# Mutations at the interface of a nanobody and a DUF7660 family protein

The target is a DUF7660 family protein from an unclassified Pseudomonas, and the sequence used may be one domain of it. The site lies across several helices and their neighbouring loops, where nonpolar side chains sit among polar groups. The binder is a 126-residue nanobody, numbered sequentially rather than by an antibody scheme. Every structure and binding outcome here comes from computation, not experiment.

Target sequence: MDLQTLLHQVHDDQTFLRFARALMADKTAHSSESTEWQNDTVEGFLESAIAWAEDSDFGIGQGLQPSNPWQQFAVFLYCGKIYE

Starting nanobody: QVQLQESGGGLVQAGGSLRLSCAASGGGISNYNIAWFRQAPGKAREFAAGIYSSDGSTDYEDSVKGRFTISRDNAKNTMYLQMNSLKPEDTAVYYCAAALPIFIDFDPEKPNRYYWGKGTQVTVSS

Folding the sequences together gives this model.
Amino acid sequence: MDLQTLLHQVHDDQTFLRFARALMADKTAHSSESTEWQNDTVEGFLESAIAWAEDSDFGIGQGLQPSNPWQQFAVFLYCGKIYE
Amino acid sequence: QVQLQESGGGLVQAGGSLRLSCAASGGGISNYNIAWFRQAPGKAREFAAGIYSSDGSTDYEDSVKGRFTISRDNAKNTMYLQMNSLKPEDTAVYYCAAALPIFIDFDPEKPNRYYWGKGTQVTVSS
């Protein structure tokens, strides 16, 4: 099951952990020279995730539902991979 | 945030072809659901074609099926729209757009989901 499908399914701690494990595996499978991951450091990862959260009102401004904070947190992590 | 820049628009005769490009920076396009929307003068913006991040599958609005082909080149971080058999009703500003893959439908009525390009004009003369 791909990372994007797992992200869509997040709604509780168990589905969040499934996504988080898949994100970890995704980083392990990609080299530092891959263009899919924007960040190779913990600091860069967090900076990207924080930037998305600040830019988007933690996704609320883009239409994420505040009734599903697990999904907000999962998108935060995903943006650590992809956001600048 | 991801930044998108369209190019390739212009004036073309009915029956002709154009290829639009959408170059991305500040993010890899393979990480987003990516799409072309278009807006004709005086009309609402509408979905034209899209690519899903999850499997690279494509989707098309019915009026463009068989005439338009969306594609991407992940190494160049660029999306394309090949438009063949153009008709005057294809005249519009064409926008490329990217959404986080949590948003799985291409809905022009929810513009806040998307990181938008600035648009490129396509004009099809009869």

Initially, the binder's CDR3 loop covers a largely hydrophobic patch that includes target Leu7, Trp52, Leu64, Val75 and Tyr78. CDR1 meets target Glu36 and Ile82, and CDR2 reaches target Gln4. Each mutant is made from, and compared with, the working design, meaning the best so far.

## 1. F103Y

F103Y, in CDR3, raises predicted affinity. Phe103 rests against the target's Gln62, Gly63 and Leu64, whereas tyrosine hydrogen-bonds to the backbone of the first two. Its hydroxyl probably suits this stretch of exposed peptide groups. Binder Ser30 and Asn112 also gain hydrogen bonds, although Leu100 and Ile102 lose some packing. This mutant becomes the working design.

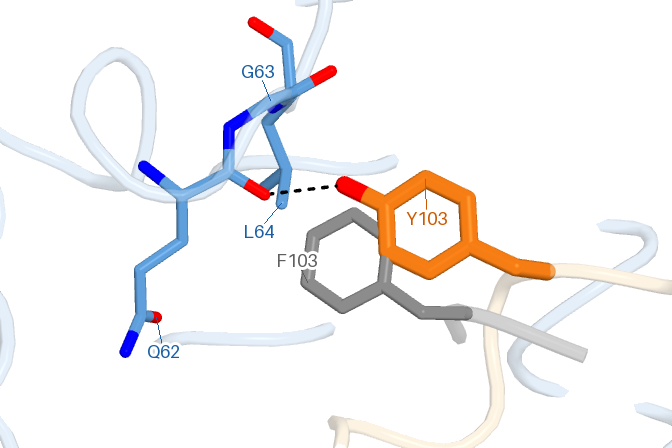
F103Y beside target Gln62, Gly63 and Leu64, with the old side chain gray, the new one orange and target residues blue. In every panel, a dashed line is a polar contact in that particular model; the description keeps to bonds found in a majority of the models.

## 2. R113S

With R113S, in CDR3, predicted affinity falls sharply, and no reliable binding arrangement emerges. Arg113 only grazes target Gln62, so its contacts do not explain the loss. It may instead support the loop's shape.

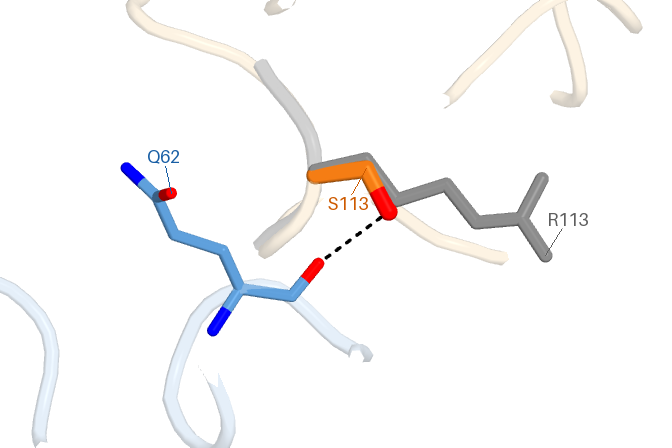
R113S near target Gln62.

## 3. P101F, I102G and N112D

Combining P101F, I102G and N112D in CDR3 greatly decreases predicted affinity and leaves the complex uncertain. Pro101 ordinarily lies against target Gln4 and Tyr78, Ile102 against target Leu7 and Leu64, and Asn112 bonds to the backbone of target Gly61. Added bulk, a looser loop or the new charge could each be responsible.

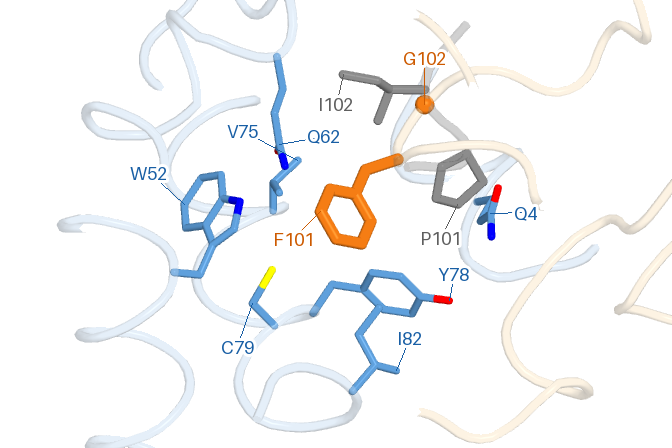
P101F and I102G with target residues including Gln4, Val75 and Tyr78.

## 4. G27T, Y32K and I102L

G27T and Y32K in CDR1, together with I102L, bring a steep fall in predicted affinity. The binder cannot be placed with confidence. Lysine replaces a ring that covers target Ile82, leucine alters the branching beside target Leu7 and Leu64, and threonine restricts a flexible position near target Glu84. Their effects cannot be separated.

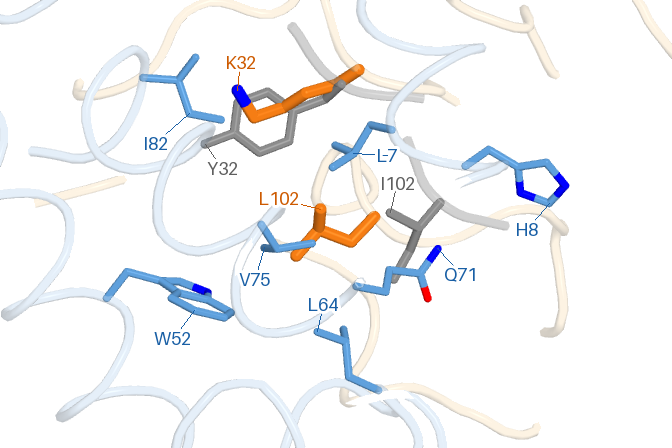
I102L and Y32K laid onto the earlier design's pose, with target residues including Leu7, Leu64 and Ile82.

## 5. Y52N

Y52N, in CDR2, leaves predicted affinity about the same. Neither residue holds a lasting contact with the target, which probably explains the tolerance. Binder Ile102 regains target Val75, while Ser53 loses its bond to target Gln4. The working design keeps Tyr52.

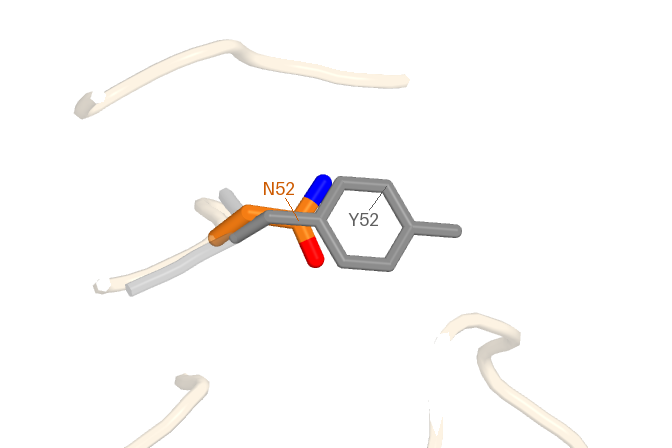
Y52N, with no target residue close enough to be drawn.

## 6. S30T, L100W and Y115F

When S30T, L100W and Y115F are combined, predicted affinity decreases sharply, with no dependable model of the complex. Tryptophan may be too large for the space Leu100 fills against target Trp52 and Tyr78. However, phenylalanine also removes the hydroxyl of Tyr115, a CDR3 residue bonded to target Gln62, and threonine may disturb Ser30's bond to target Glu36.

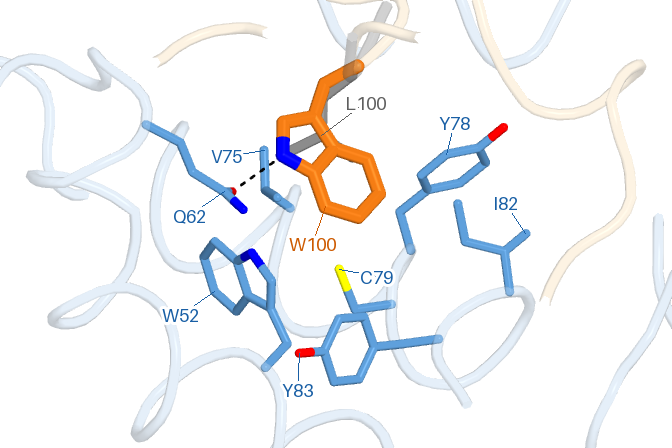
L100W among target residues including Trp52, Tyr78 and Cys79.

## 7. L100A

Predicted affinity falls with L100A. Alanine touches target Gln62 but gives up leucine's packing against target Trp52 and Tyr78. Binder Pro101 moves its contacts toward target Val75 and Ile82, and CDR1 loses bonds to target Glu36 and Tyr78. A methyl group seems too small to fill this aromatic-lined space, and Leu100 stays.

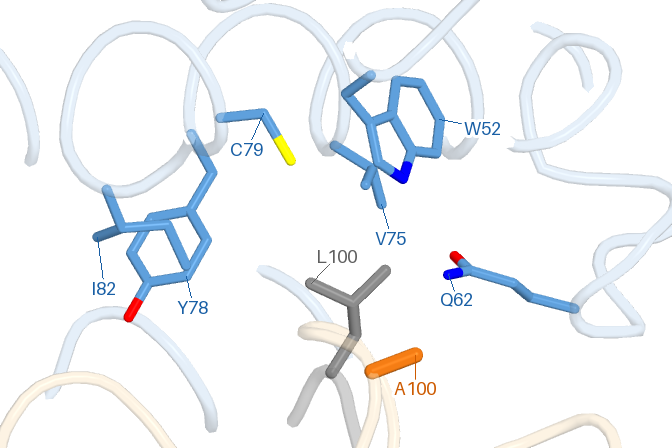
L100A with target residues including Trp52, Gln62 and Tyr78.

## 8. S30R, L100A and P101F

S30R, L100A and P101F together decrease predicted affinity greatly, and the binder's position becomes uncertain. Since L100A alone costs less, the other mutations apparently add to the damage. Phenylalanine may crowd target Gln4 and Tyr78, but its effect is not separated from that of arginine near target Glu36.

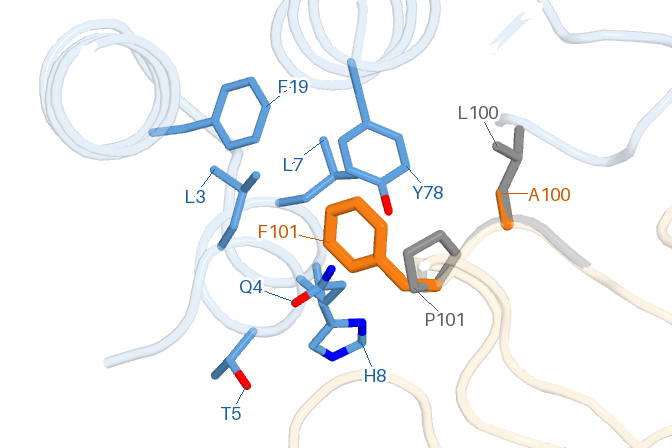
P101F and L100A laid onto the earlier design's pose, with target residues including Gln4, Leu7 and Tyr78.

## 9. I102V

I102V increases predicted affinity. Valine retains isoleucine's packing with target Leu7 and Leu64 and its backbone bond to target His8, and adds contact with target Gln71 and Val75. Binder Leu100 recovers target Cys79, and Tyr103 settles against target Gly63 and Leu64. Removing one carbon plausibly lets the loop seat more closely while preserving its branched, nonpolar character. Val102 joins the working design.

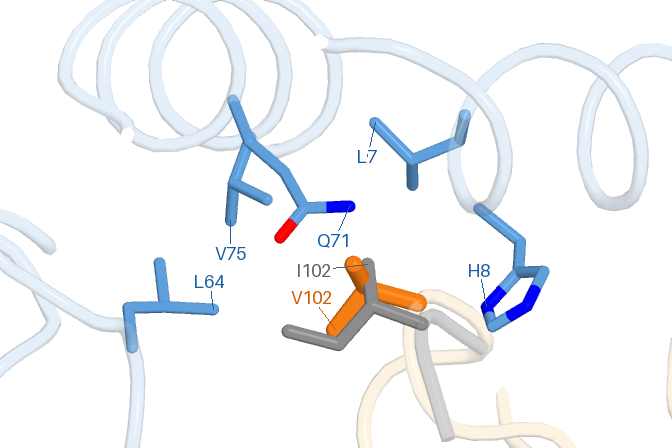
I102V among target Leu7, His8, Leu64, Gln71 and Val75.

## 10. N31Y, L100V and Y115K

With N31Y, L100V and Y115K, predicted affinity falls a long way. The binder shifts, and Tyr31 of CDR1 occupies the surface at target Trp52 and Cys79 that Leu100 had covered. Val100 touches only target Gln62, Lys115 has no stable partner, and framework Gln1 loses its backbone bond to target Glu84. Tyrosine's new contacts apparently cannot compensate, though no single mutation can be blamed.

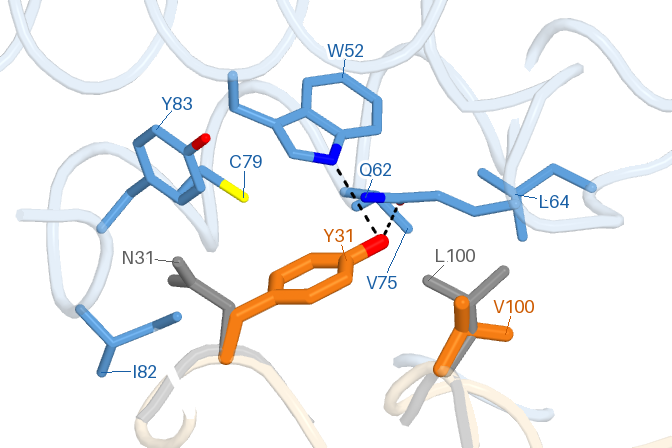
N31Y and L100V, with the old binder laid onto the new pose, near target residues including Trp52, Gln62 and Cys79.

## 11. S54N

After S54N, in CDR2, predicted affinity is essentially unchanged. Serine only brushes the target's N-terminal region, while asparagine bonds to target Asp2 and packs against it and Gln4. Such exposed polar contacts may gain little over contact with water. The mutation is not kept.

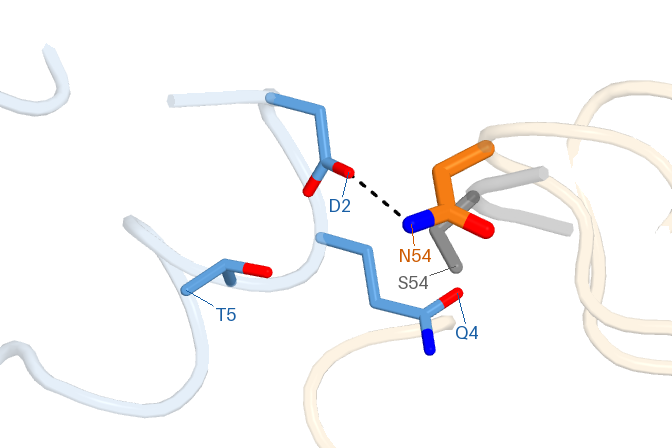
S54N beside target Asp2, Gln4 and Thr5.

## 12. Y103E

Y103E makes predicted affinity fall steeply. Tyrosine's packing and its bonds to the target backbone from Gln62 to Leu64 disappear, leaving glutamate in faint contact with target His8 and Gly63. A carboxylate offers no ring and cannot donate a hydrogen bond to a backbone carbonyl, which may be why it fares so poorly.

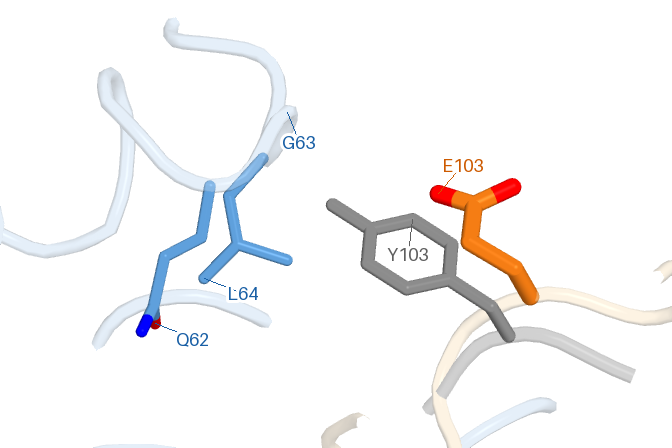
Y103E beside target Gln62, Gly63 and Leu64.

## 13. Y115P

Predicted affinity decreases greatly with Y115P, and no convincing complex is found. Proline removes tyrosine's bond to target Gln62 and constrains the backbone, possibly distorting the base of CDR3.

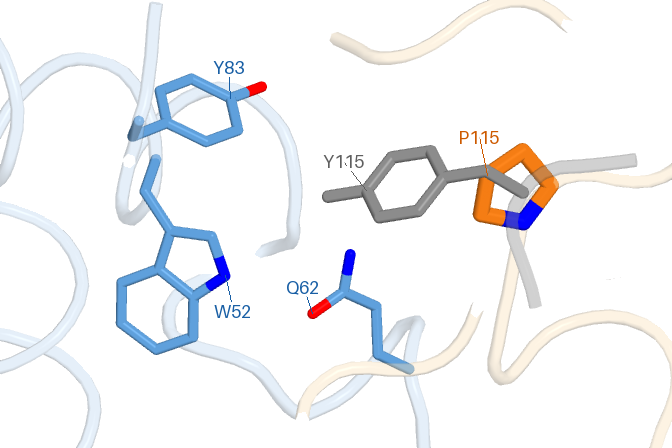
Y115P with target Trp52, Gln62 and Tyr83.

## 14. S53T, P101K and Y115N

The combination of S53T, P101K and Y115N produces a large decrease in predicted affinity, with the docking left unresolved. Ser53 and Pro101 both meet target Gln4 in the working design. Lysine brings charge to proline's place beside target Tyr78, and asparagine may be too short to reach target Gln62. Any of the three could contribute.

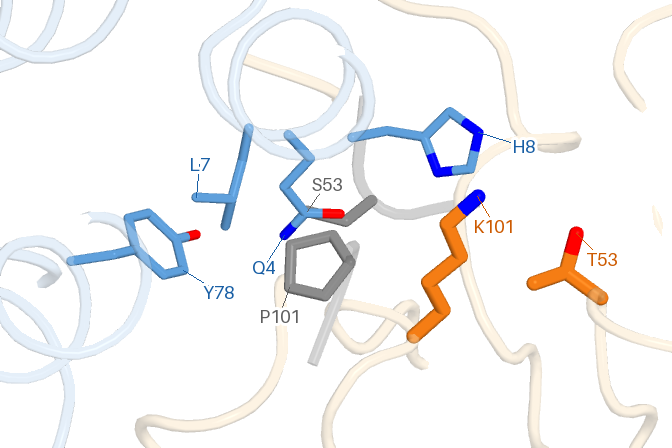
P101K and S53T with target Gln4, Leu7, His8 and Tyr78.

## 15. Y115G

Under Y115G, predicted affinity falls. Glycine loses the bond to target Gln62, and new bonds from binder Asn33 and Ser54 to the target's N-terminal region do not make up for it. The smaller penalty than with proline suggests that both the side chain and the backbone shape matter here. Tyr115 remains.

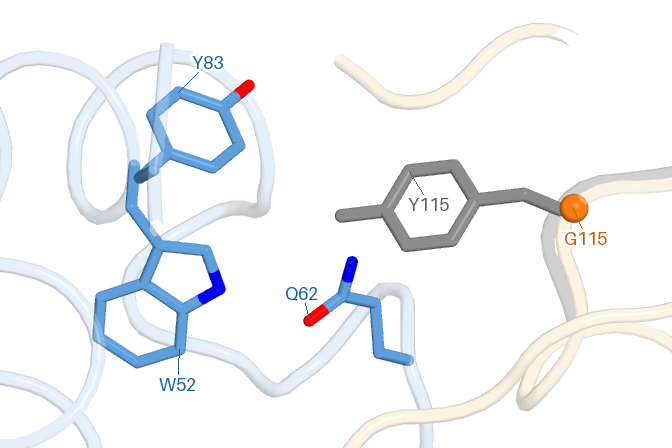
Y115G with target Trp52, Gln62 and Tyr83.

## 16. S30R, N31F and S54R

With S30R, N31F and S54R, predicted affinity rises. Ser30 has no steady partner by this stage, but Arg30 forms a salt bridge with target Glu36 and bonds to the backbone of target Thr35. Phe31 keeps asparagine's backbone bond to target Tyr78 and its contact with Ile82, while extending over target Glu36 and Gln38. Arg54 lies against target Asp2 and Gln4, although binder Ser53 loses its bond to the latter.

Positive charge near acidic residues and broader ring packing are both plausible benefits, but neither is isolated. All three mutations enter the working design.

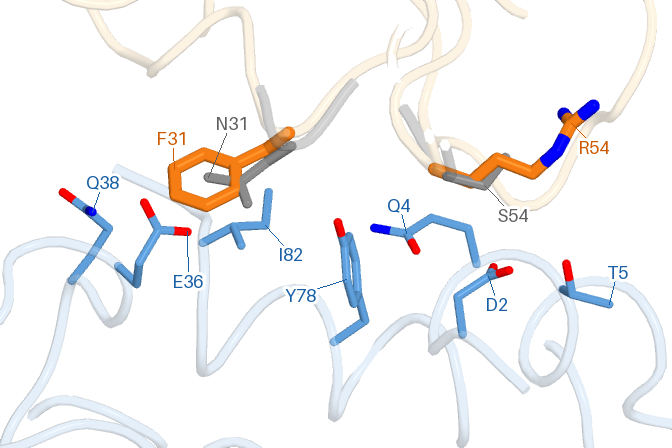
N31F and S54R with target residues including Asp2, Gln4, Glu36, Gln38 and Ile82.

## 17. G27R, F31N and I104H

G27R, F31N and I104H together decrease predicted affinity. Arg27 adds bonds to target Trp37, Gln38 and Glu84, and His104 in CDR3 keeps isoleucine's contact with target His8 while reaching Thr5. Asn31, however, loses the ring's packing on target Gln38, and Arg30 loses its bond to target Thr35. Additional contacts do not ensure a better prediction, and the responsible mutation is unclear. The working design is unchanged.

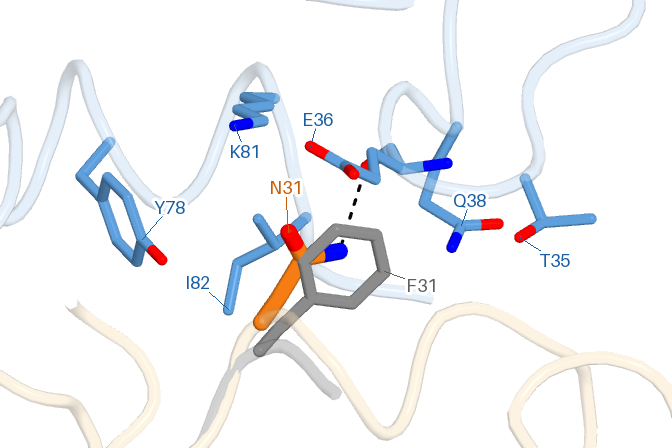
F31N with target residues including Glu36, Gln38, Tyr78 and Ile82.

## What the predictions favor

The best design carries S30R, N31F, S54R, I102V and F103Y. Its predicted affinity is far above that of the starting nanobody, and its interface is modelled with confidence.

Final nanobody: QVQLQESGGGLVQAGGSLRLSCAASGGGIRFYNIAWFRQAPGKAREFAAGIYSRDGSTDYEDSVKGRFTISRDNAKNTMYLQMNSLKPEDTAVYYCAAALPVYIDFDPEKPNRYYWGKGTQVTVSS

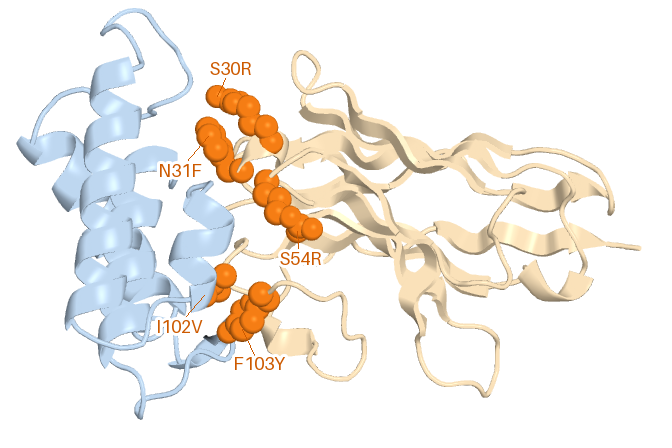
The final complex, with the target pale blue, the binder pale orange and side chains that differ from the start as orange spheres.

CDR3 carries the core of the interface. The predictions favor leucine at binder position 100 against target Trp52 and Tyr78, a compact branched valine at 102 between target Leu7, Leu64 and Val75, and tyrosine at 103 along the target backbone from Gln62 to Leu64. They also favor keeping Tyr115 for target Gln62, and Arg113 despite its scant contact. Pro101 appears worth retaining, although it is only ever replaced in combination.

At the edges, Arg30, Phe31 and Arg54 are favored as a set, placing positive charge near target Glu36 and Asp2 and a ring against target Ile82. The predictions argue against shrinking Leu100, making position 103 acidic, or putting serine at 113 or proline or glycine at 115.